Designing a Minibinder for a SET Domain Protein

Our target is a SET domain-containing protein. Its site combines a strand bearing hydrophobic and aromatic side chains, helices rich in charged residues, and neighbouring loops.

Target sequence: MNSDVVIQKSGIEGKGLFANRKFKKGELVIKWNLNIILTKEEVKKISENERRYVYPLKDKFLLQQPPARYVNHSCDPNTKVVDDSSDVALRDIEKGEEITSDYSDSFVPGESMGCKCGSKNCKSIIGQDN

Starting binder, a helical protein of 72 residues: SLEEKALRFLDVMDLTPEEKERMARYVRAMFRVRRGDPSARLSPEEMEEFNRLLEKSGFMSRFSYAVFERLQ

Computed backbone of the complex, before any changes:
């Protein structure tokens, strides 16, 4: 099987998605499967384990599928979510790196906000000691 | 926007309507602070209630967890 990404055990959370080749900055890494769309009432009916993979859209909810559901959140990600439908490399990603994204599509990267995402690369926010 | 997505997750939480309204007020206030309005900062008591209601809600997608943790 010829796959550019692979699911493996993650140091961030459970399973994660890892690069199986180098990706260049700007390259499409993951195209989301958009087929499973839920209403808010349907979200309340699915299992707790499946609700973990619910992603909000404008007037509905997407139930993310593999492999995208295994992209973990990071405050210092190597991909950006584009159009609520894909993960695009923010920088070169080497083979073996875990693929991560900031789940916020409306935050300006680098805003001074503090982060508790659990990333080992998460840096303290300078200037937020007030 | 992230604020809109956060508020949409409140709709699916297992909370009373009154609790959802309080949570919405708290979420909007925290986003106002992040947009540069420090007068909207929640009191320590309000922040404690926010966290208690998050735990009570029982619903935390990986996306909503990351958003609500970032707000604190």
């Amino acid at each position: 099987m010829n796959s550019d990404v692979v699911i493996q055990k993650s140091g961030i959370e459970g399973k994660g998605l890892f690069a199986n080749r180098k990706f260049k900055k700007g390259e499409l890494v993951i195209k989301w499967n958009l087929n499973i769309i839920l209403t808010k009432e349907e979200v309340k009916k699915i299992s707790e384990n499946e609700r973990r993979y619910v992603y909000p859209l404008k007037d509905k909810f997407l139930l993310q599928q593999p492999p995208a559901r295994y992209v973990n959140h990071s405050c210092d990600p190597n991909t950006k979510v584009v159009d609520d439908s894909s993960d695009v490399a923010l920088r070169d990603i080497e083979k073996g790196e875990e693929i991560t994204s900031d789940y916020s599509d409306s935050f300006v990267p680098g805003e001074s906000m503090g982060c508790k995402c659990g990333s080992k690369n998460c840096k303290s926010i300078i200037g937020q000691d007030n | 926007s992230l604020e809109e997505k956060a508020l949409r997750f409140l709709d699916v939480m297992d909370l009373t309507p009154e609790e959802k309204e309080r949570m919405a007020r708290y979420v909007r206030a925290m986003f106002r602070v992040r947009r540069g309005d420090p007068s909207a900062r929640l009191s320590p008591e309000e922040m404690e209630e926010f966290n208690r209601l998050l735990e009570k809600s029982g619903f935390m997608s990986r996306f909503s967890y990351a958003v609500f943790e970032r707000l604190q």

All structures and outcomes here are computed, not measured. Mutations are always in the binder, and each design is built on and compared with the template, the best design so far.

1. Binder Lys5 contacts target Tyr55 and Pro56 and forms a salt bridge with Asp84, while binder Phe59 rests on target Val43 and Arg51. What would you expect Lys5Tyr+Phe59Leu to do to binding? Result: It is predicted to weaken it. No reliable pose emerges; losing the salt bridge may contribute, but either mutation could be responsible.

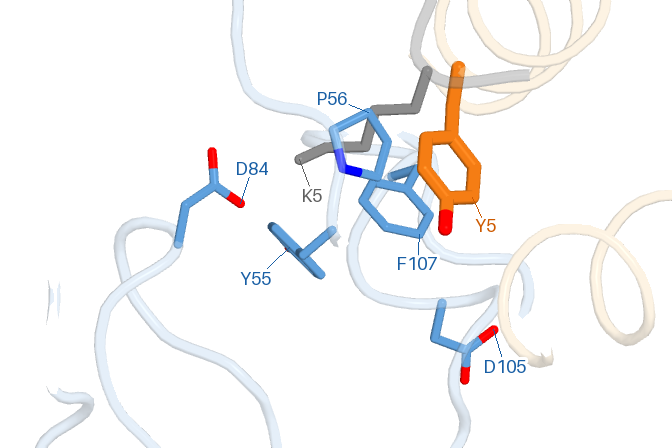
Lys5Tyr near target Tyr55, Pro56 and Asp84, with the old side chain gray, the new one orange and target residues blue. Only one of the repeated predictions is pictured each time, with dashes for its possible hydrogen bonds; only those that persist from model to model count as bonds in the text.

2. Binder Val12 nestles among target Lys40, Val43 and Phe61; binder Phe31 has no steady target contact. Does Val12Thr+Phe31His bind less or more avidly than the template in the model? Result: Less avidly, by prediction. Its placement is uncertain, and threonine's hydroxyl may suit this largely nonpolar patch poorly.

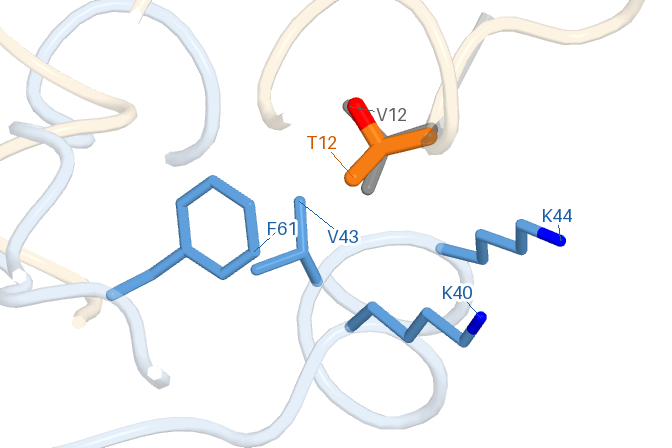
Val12Thr laid onto the template's pose, beside target Lys40, Val43 and Phe61.

3. Val12Met+Gln72Asp changes the same valine and the binder's last residue, which has no regular partner. We need a design at least as good as the template: does this clear the bar? Result: No, it is predicted to fall short. There is no dependable pose, though methionine may be too long for valine's place.

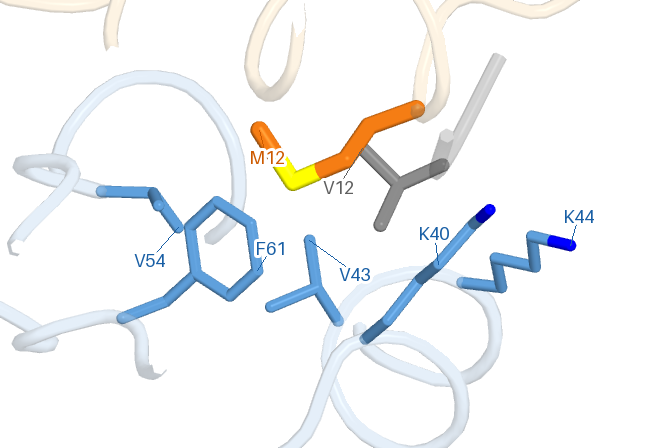
Val12Met among target Lys40, Val43, Val54 and Phe61.

4. Lys5Val+Val12Trp replaces the lysine paired with target Asp84 and the valine against target Val43. Is this a better binder in the model? Result: No, it is predicted to be poorer. The complex is not modelled with confidence, and lost charge and added bulk are both plausible causes.

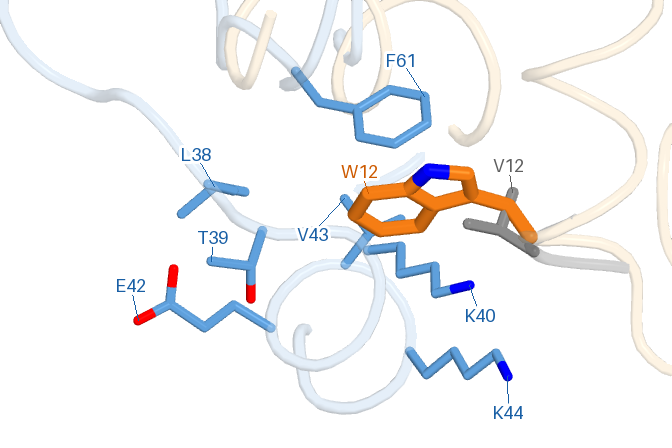
Val12Trp overlaid on the template's pose, near target Lys40, Val43 and Phe61.

5. Binder Phe9 lies against target Pro56, and binder Phe59 against target Val43 and Arg51. Is Phe9Lys+Phe59Leu a favourable change? Result: No, the prediction is unfavourable. No convincing pose is found; placing a charge against the hydrophobic strand may be costly.

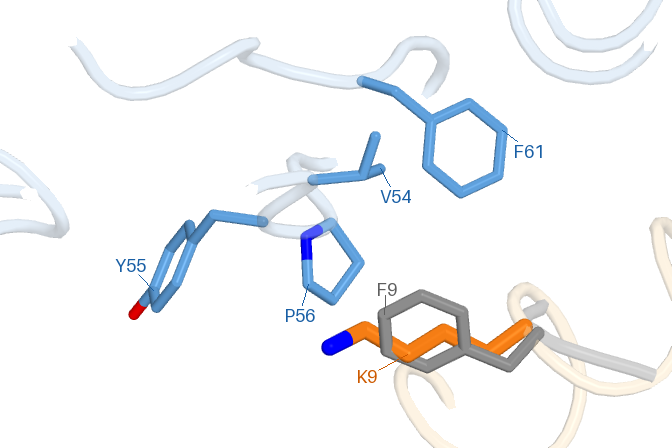
Phe9Lys laid onto the template's pose, by target Val54, Pro56 and Phe61.

6. Lys5Tyr+Lys20Gln removes the bridge to target Asp84, along with a binder charge close to the like-charged target Lys44. Does it outperform the template? Result: No, predicted performance is about on par, and the template stays. The pose shifts, binder Tyr5 meets target Phe107, and binder Gln20 has no steady partner. New packing or reduced repulsion may offset the lost bridge.

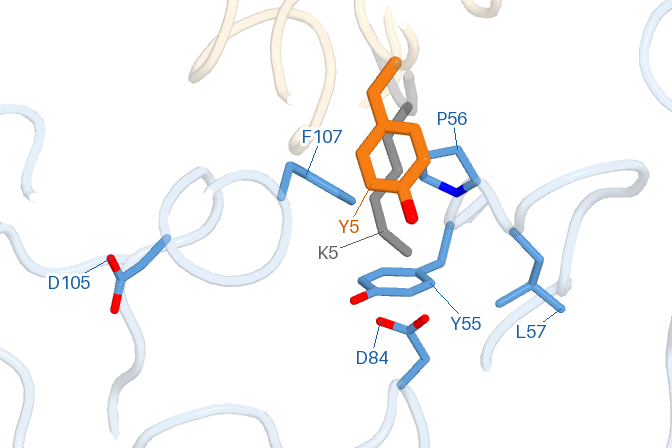
Lys5Tyr with target Tyr55, Asp84 and Phe107.

7. Binder Met60 only grazes target Arg52, whereas binder Arg62 lies against target Tyr53 and Tyr103 and hydrogen-bonds to Tyr103 and the Arg52 and Arg69 backbones. What should Met60Ala+Arg62Tyr do to binding, if anything? Result: Weaken it, the model predicts. The pose is unresolved, but tyrosine probably cannot reproduce arginine's charged hydrogen bonds.

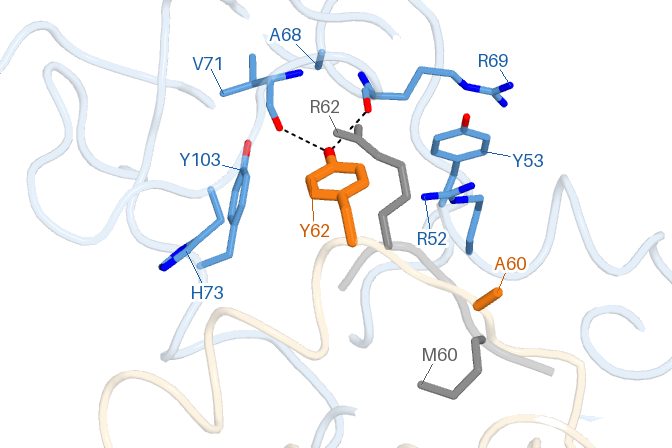
Met60Ala+Arg62Tyr near target Arg52, Tyr53, Arg69 and Tyr103.

8. Binder Arg8 hydrogen-bonds to the backbone of target Leu57 and Lys58 and touches Phe61; binder Tyr65 makes no lasting contact. Should Arg8Leu+Tyr65Glu bind less or more avidly? Result: More avidly, by prediction, and it becomes the template. Binder Leu8 lies against target Asp59 and Phe61, binder Glu65 brushes target Arg52, and binder Asp11 gains a salt bridge to target Lys40. Compact nonpolar packing may outweigh the lost hydrogen bonds, although the mutations are not tested separately.

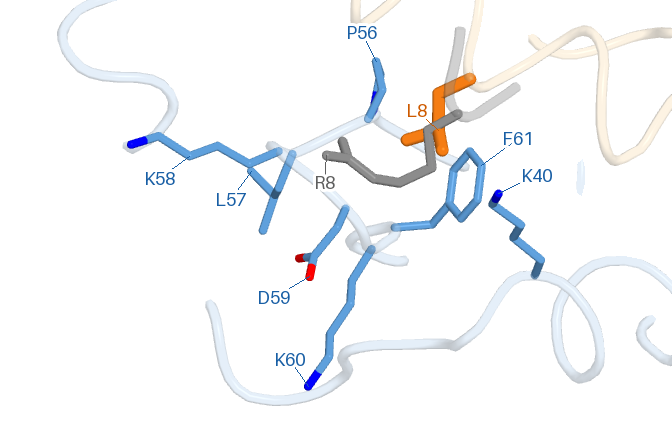
Arg8Leu beside target Leu57, Lys58, Asp59 and Phe61.

9. Binder Leu2 now touches target Phe107 and Val108, and binder Phe63 touches target Tyr55, Pro56 and Phe107. Does Leu2Met+Phe63His at least equal the template? Result: Yes, it roughly matches it in the prediction, but is not carried forward. Binder Met2 meets target Ser104 and Ser106, and binder His63 meets target Tyr55 and Tyr103, suggesting an even exchange of contacts.

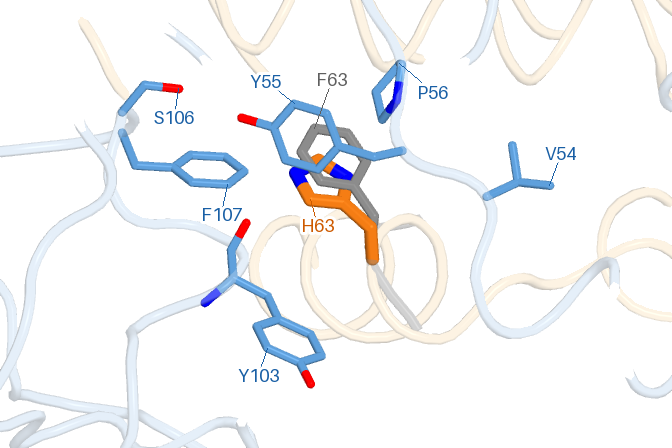
Phe63His among target Tyr55, Pro56, Tyr103 and Phe107.

10. Binder Met60 still skims target Arg52, while binder Arg62 hydrogen-bonds to target Tyr103 and the Arg52, Arg69 and Val71 backbones. Would you expect Met60Ile+Arg62Lys to be the better binder? Result: Yes, it is predicted to be, and it becomes the template. Binder Ile60 rests on target Arg51; binder Lys62 keeps those backbone bonds and trades the bond to target Tyr103 for one to Asn72. Added packing with the charge preserved may explain the gain.

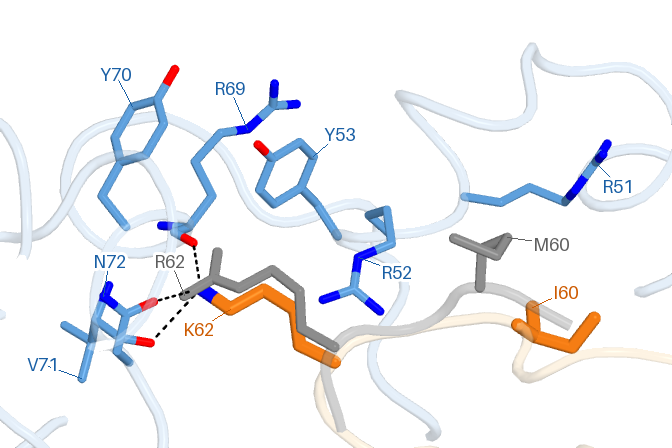
Met60Ile+Arg62Lys with target Arg51, Arg52, Arg69, Val71 and Asn72.

11. Binder Phe9 covers target Val54, Pro56 and Phe61, and binder Asp11 pairs with target Lys40. Is Phe9Met+Asp11Glu favourable? Result: Yes, the prediction is favourable, and both mutations are kept. The new residues have the same partners, so the contacts do not explain the improvement.

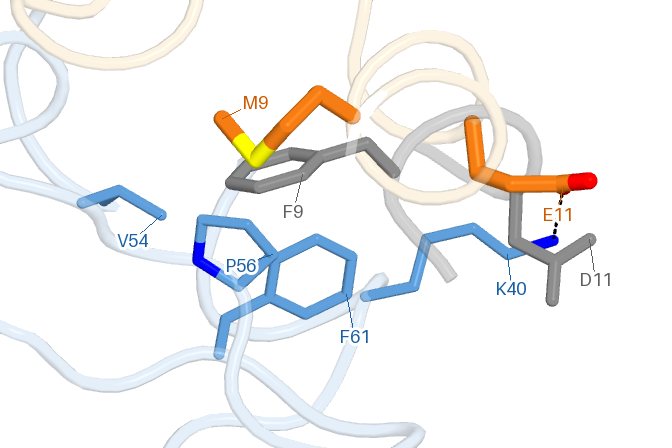
Phe9Met+Asp11Glu beside target Lys40, Val54, Pro56 and Phe61.

12. Binder Lys5 touches target Pro56 and bridges to Asp84; binder Arg35 has no steady partner. Does Lys5Tyr+Arg35Phe outperform the template? Result: No, it is predicted to underperform by a wide margin. Binder Tyr5 again finds target Phe107, while binder Phe35 stays unengaged. The pose shifts, separating binder Leu8 from target Pro56 and binder Met9 from target Val54. Unlike design 6, this one may have too little to offset the lost bridge, or Phe35 may do indirect harm.

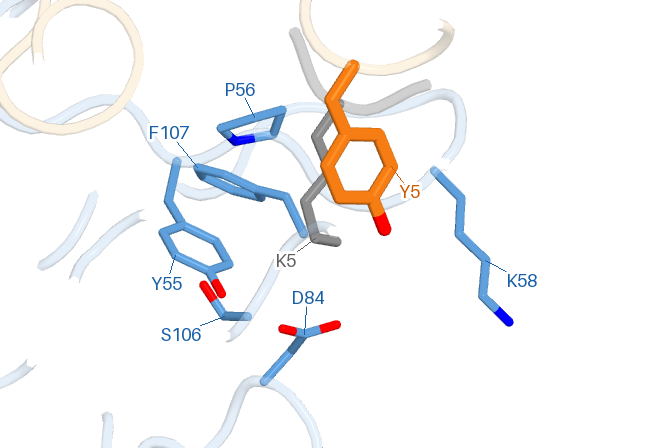
Lys5Tyr near target Pro56, Asp84 and Phe107.

13. Binder Lys62 hydrogen-bonds to target Arg52, Arg69, Val71 and Asn72, and binder Ala66 sits against target His73. What do you expect from Lys62Met+Ala66Gly? Result: Much weaker predicted binding, with no trustworthy pose. Methionine's side chain cannot donate hydrogen bonds and glycine tends to loosen helices, so both may contribute.

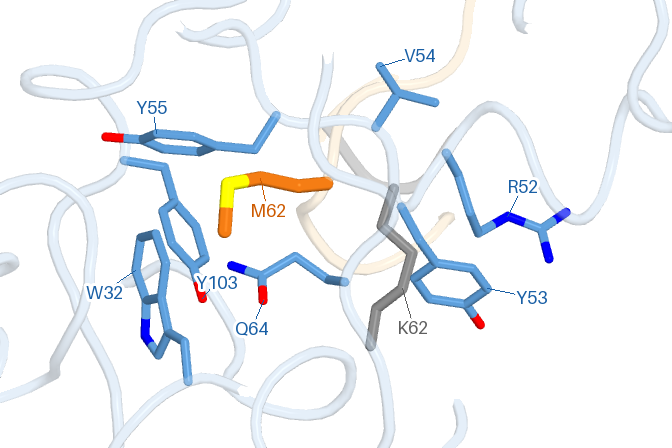
Lys62Met with target Arg52, Tyr53 and Tyr103.

14. Binder Leu2 touches target Ser104, and binder Glu11 pairs with target Lys40. Should Leu2Phe+Glu11Asp bind less or more avidly? Result: Less avidly, the model says. Binder Phe2 reaches target Ser104 and Asp105, and binder Asp11 retains the salt bridge, leaving no clear cause among the contacts.

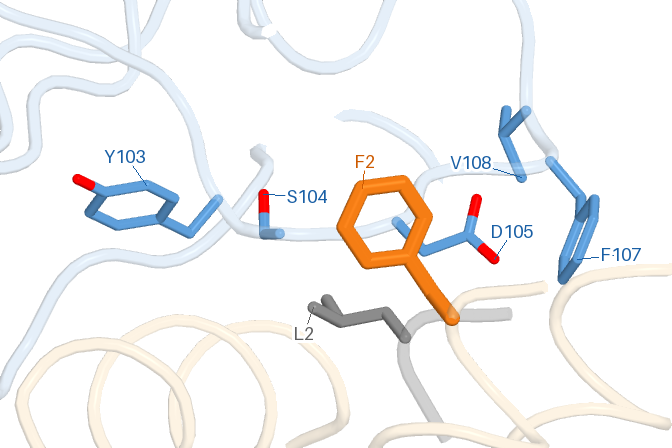
Leu2Phe near target Ser104, Asp105 and Phe107.

15. Binder Phe59 leans on target Arg51, while binder Lys62 holds its hydrogen bonds around target Arg69 and Asn72. Does Phe59Lys+Lys62Arg clear the bar set by the template? Result: Yes, it is predicted to surpass it, and takes its place. In a shifted pose, binder Lys59 contacts target Glu48 and Arg52 and hydrogen-bonds to Asn49. Binder Arg62 forms a salt bridge with target Glu13 and lies against Tyr103. Given design 10, the choice between arginine and lysine probably depends on the neighbours.

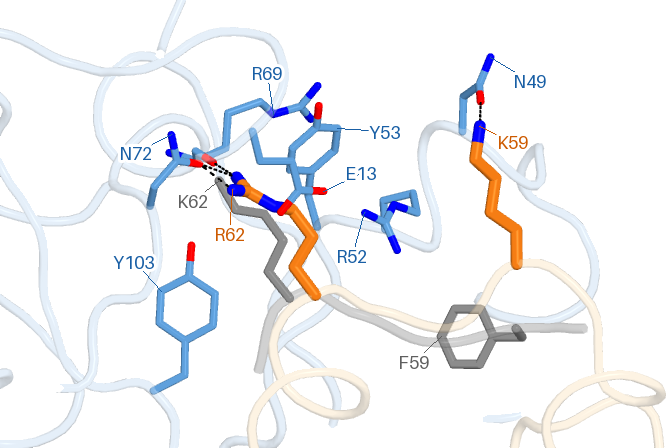
Phe59Lys+Lys62Arg with target Glu13, Asn49, Arg52 and Tyr103.

16. Binder Leu8 rests on target Pro56, Asp59 and Phe61, and binder Lys59 engages target Glu48, Asn49 and Arg52. Is Leu8Arg+Lys59Gly a better binder in the model? Result: No, it is predicted to be poorer. The pose moves; binder Arg8 bonds to the backbone of target Leu57, Lys58 and Lys60, while binder Gly59 makes only a backbone hydrogen bond to target Glu48. These bonds apparently do not repay the loss of leucine and lysine.

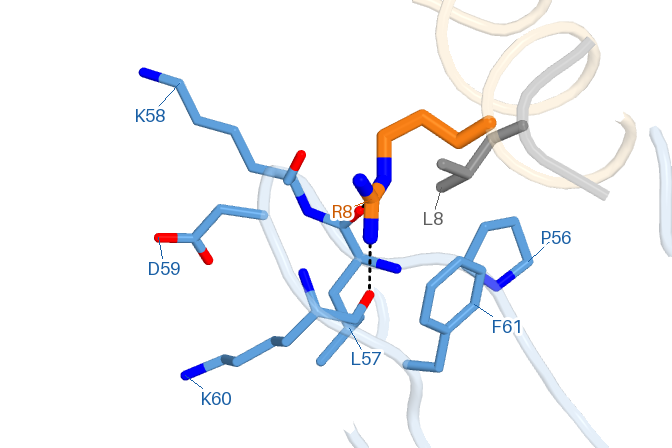
Leu8Arg beside target Leu57, Lys58, Lys60 and Phe61.

The best overall is design 15, which differs from the start by Arg8Leu+Phe9Met+Asp11Glu+Phe59Lys+Met60Ile+Tyr65Glu. It is predicted to be far better than the starting binder, and its interface is modelled with confidence.

Final sequence: SLEEKALLMLEVMDLTPEEKERMARYVRAMFRVRRGDPSARLSPEEMEEFNRLLEKSGKISRFSEAVFERLQ

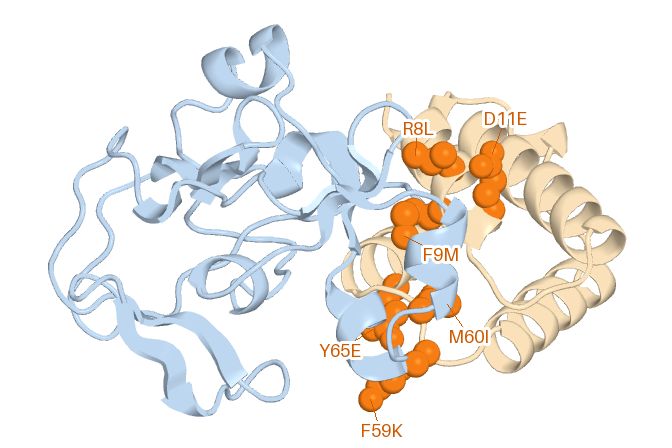
The final complex, with the target pale blue, the binder pale orange and side chains that differ from the start as orange spheres.

So what does this target want? Because the mutations come in pairs, single-position preferences remain inferences. On the binder's first helix, the predictions favour nonpolar Leu8, Met9 and a small Val12 over the patch formed by target Val43, Val54, Pro56 and Phe61. Salt bridges flank it, from binder Lys5 to target Asp84 and from binder Glu11 to target Lys40.

Further along, they favour a positive hydrogen-bond donor, arginine or lysine, at binder position 62, reaching target Arg69 and Asn72. Around it, binder Lys59 meets target Glu48 and Asn49, a ring at binder position 63 lies on target Tyr55, and binder Glu65 and Arg70 pair with target Arg52 and Asp102, respectively. The predictions argue against a neutral residue at binder position 62, charge at 8 or 9, polar or larger side chains at 12, glycine at 59 or 66, and giving up Lys5 without compensation.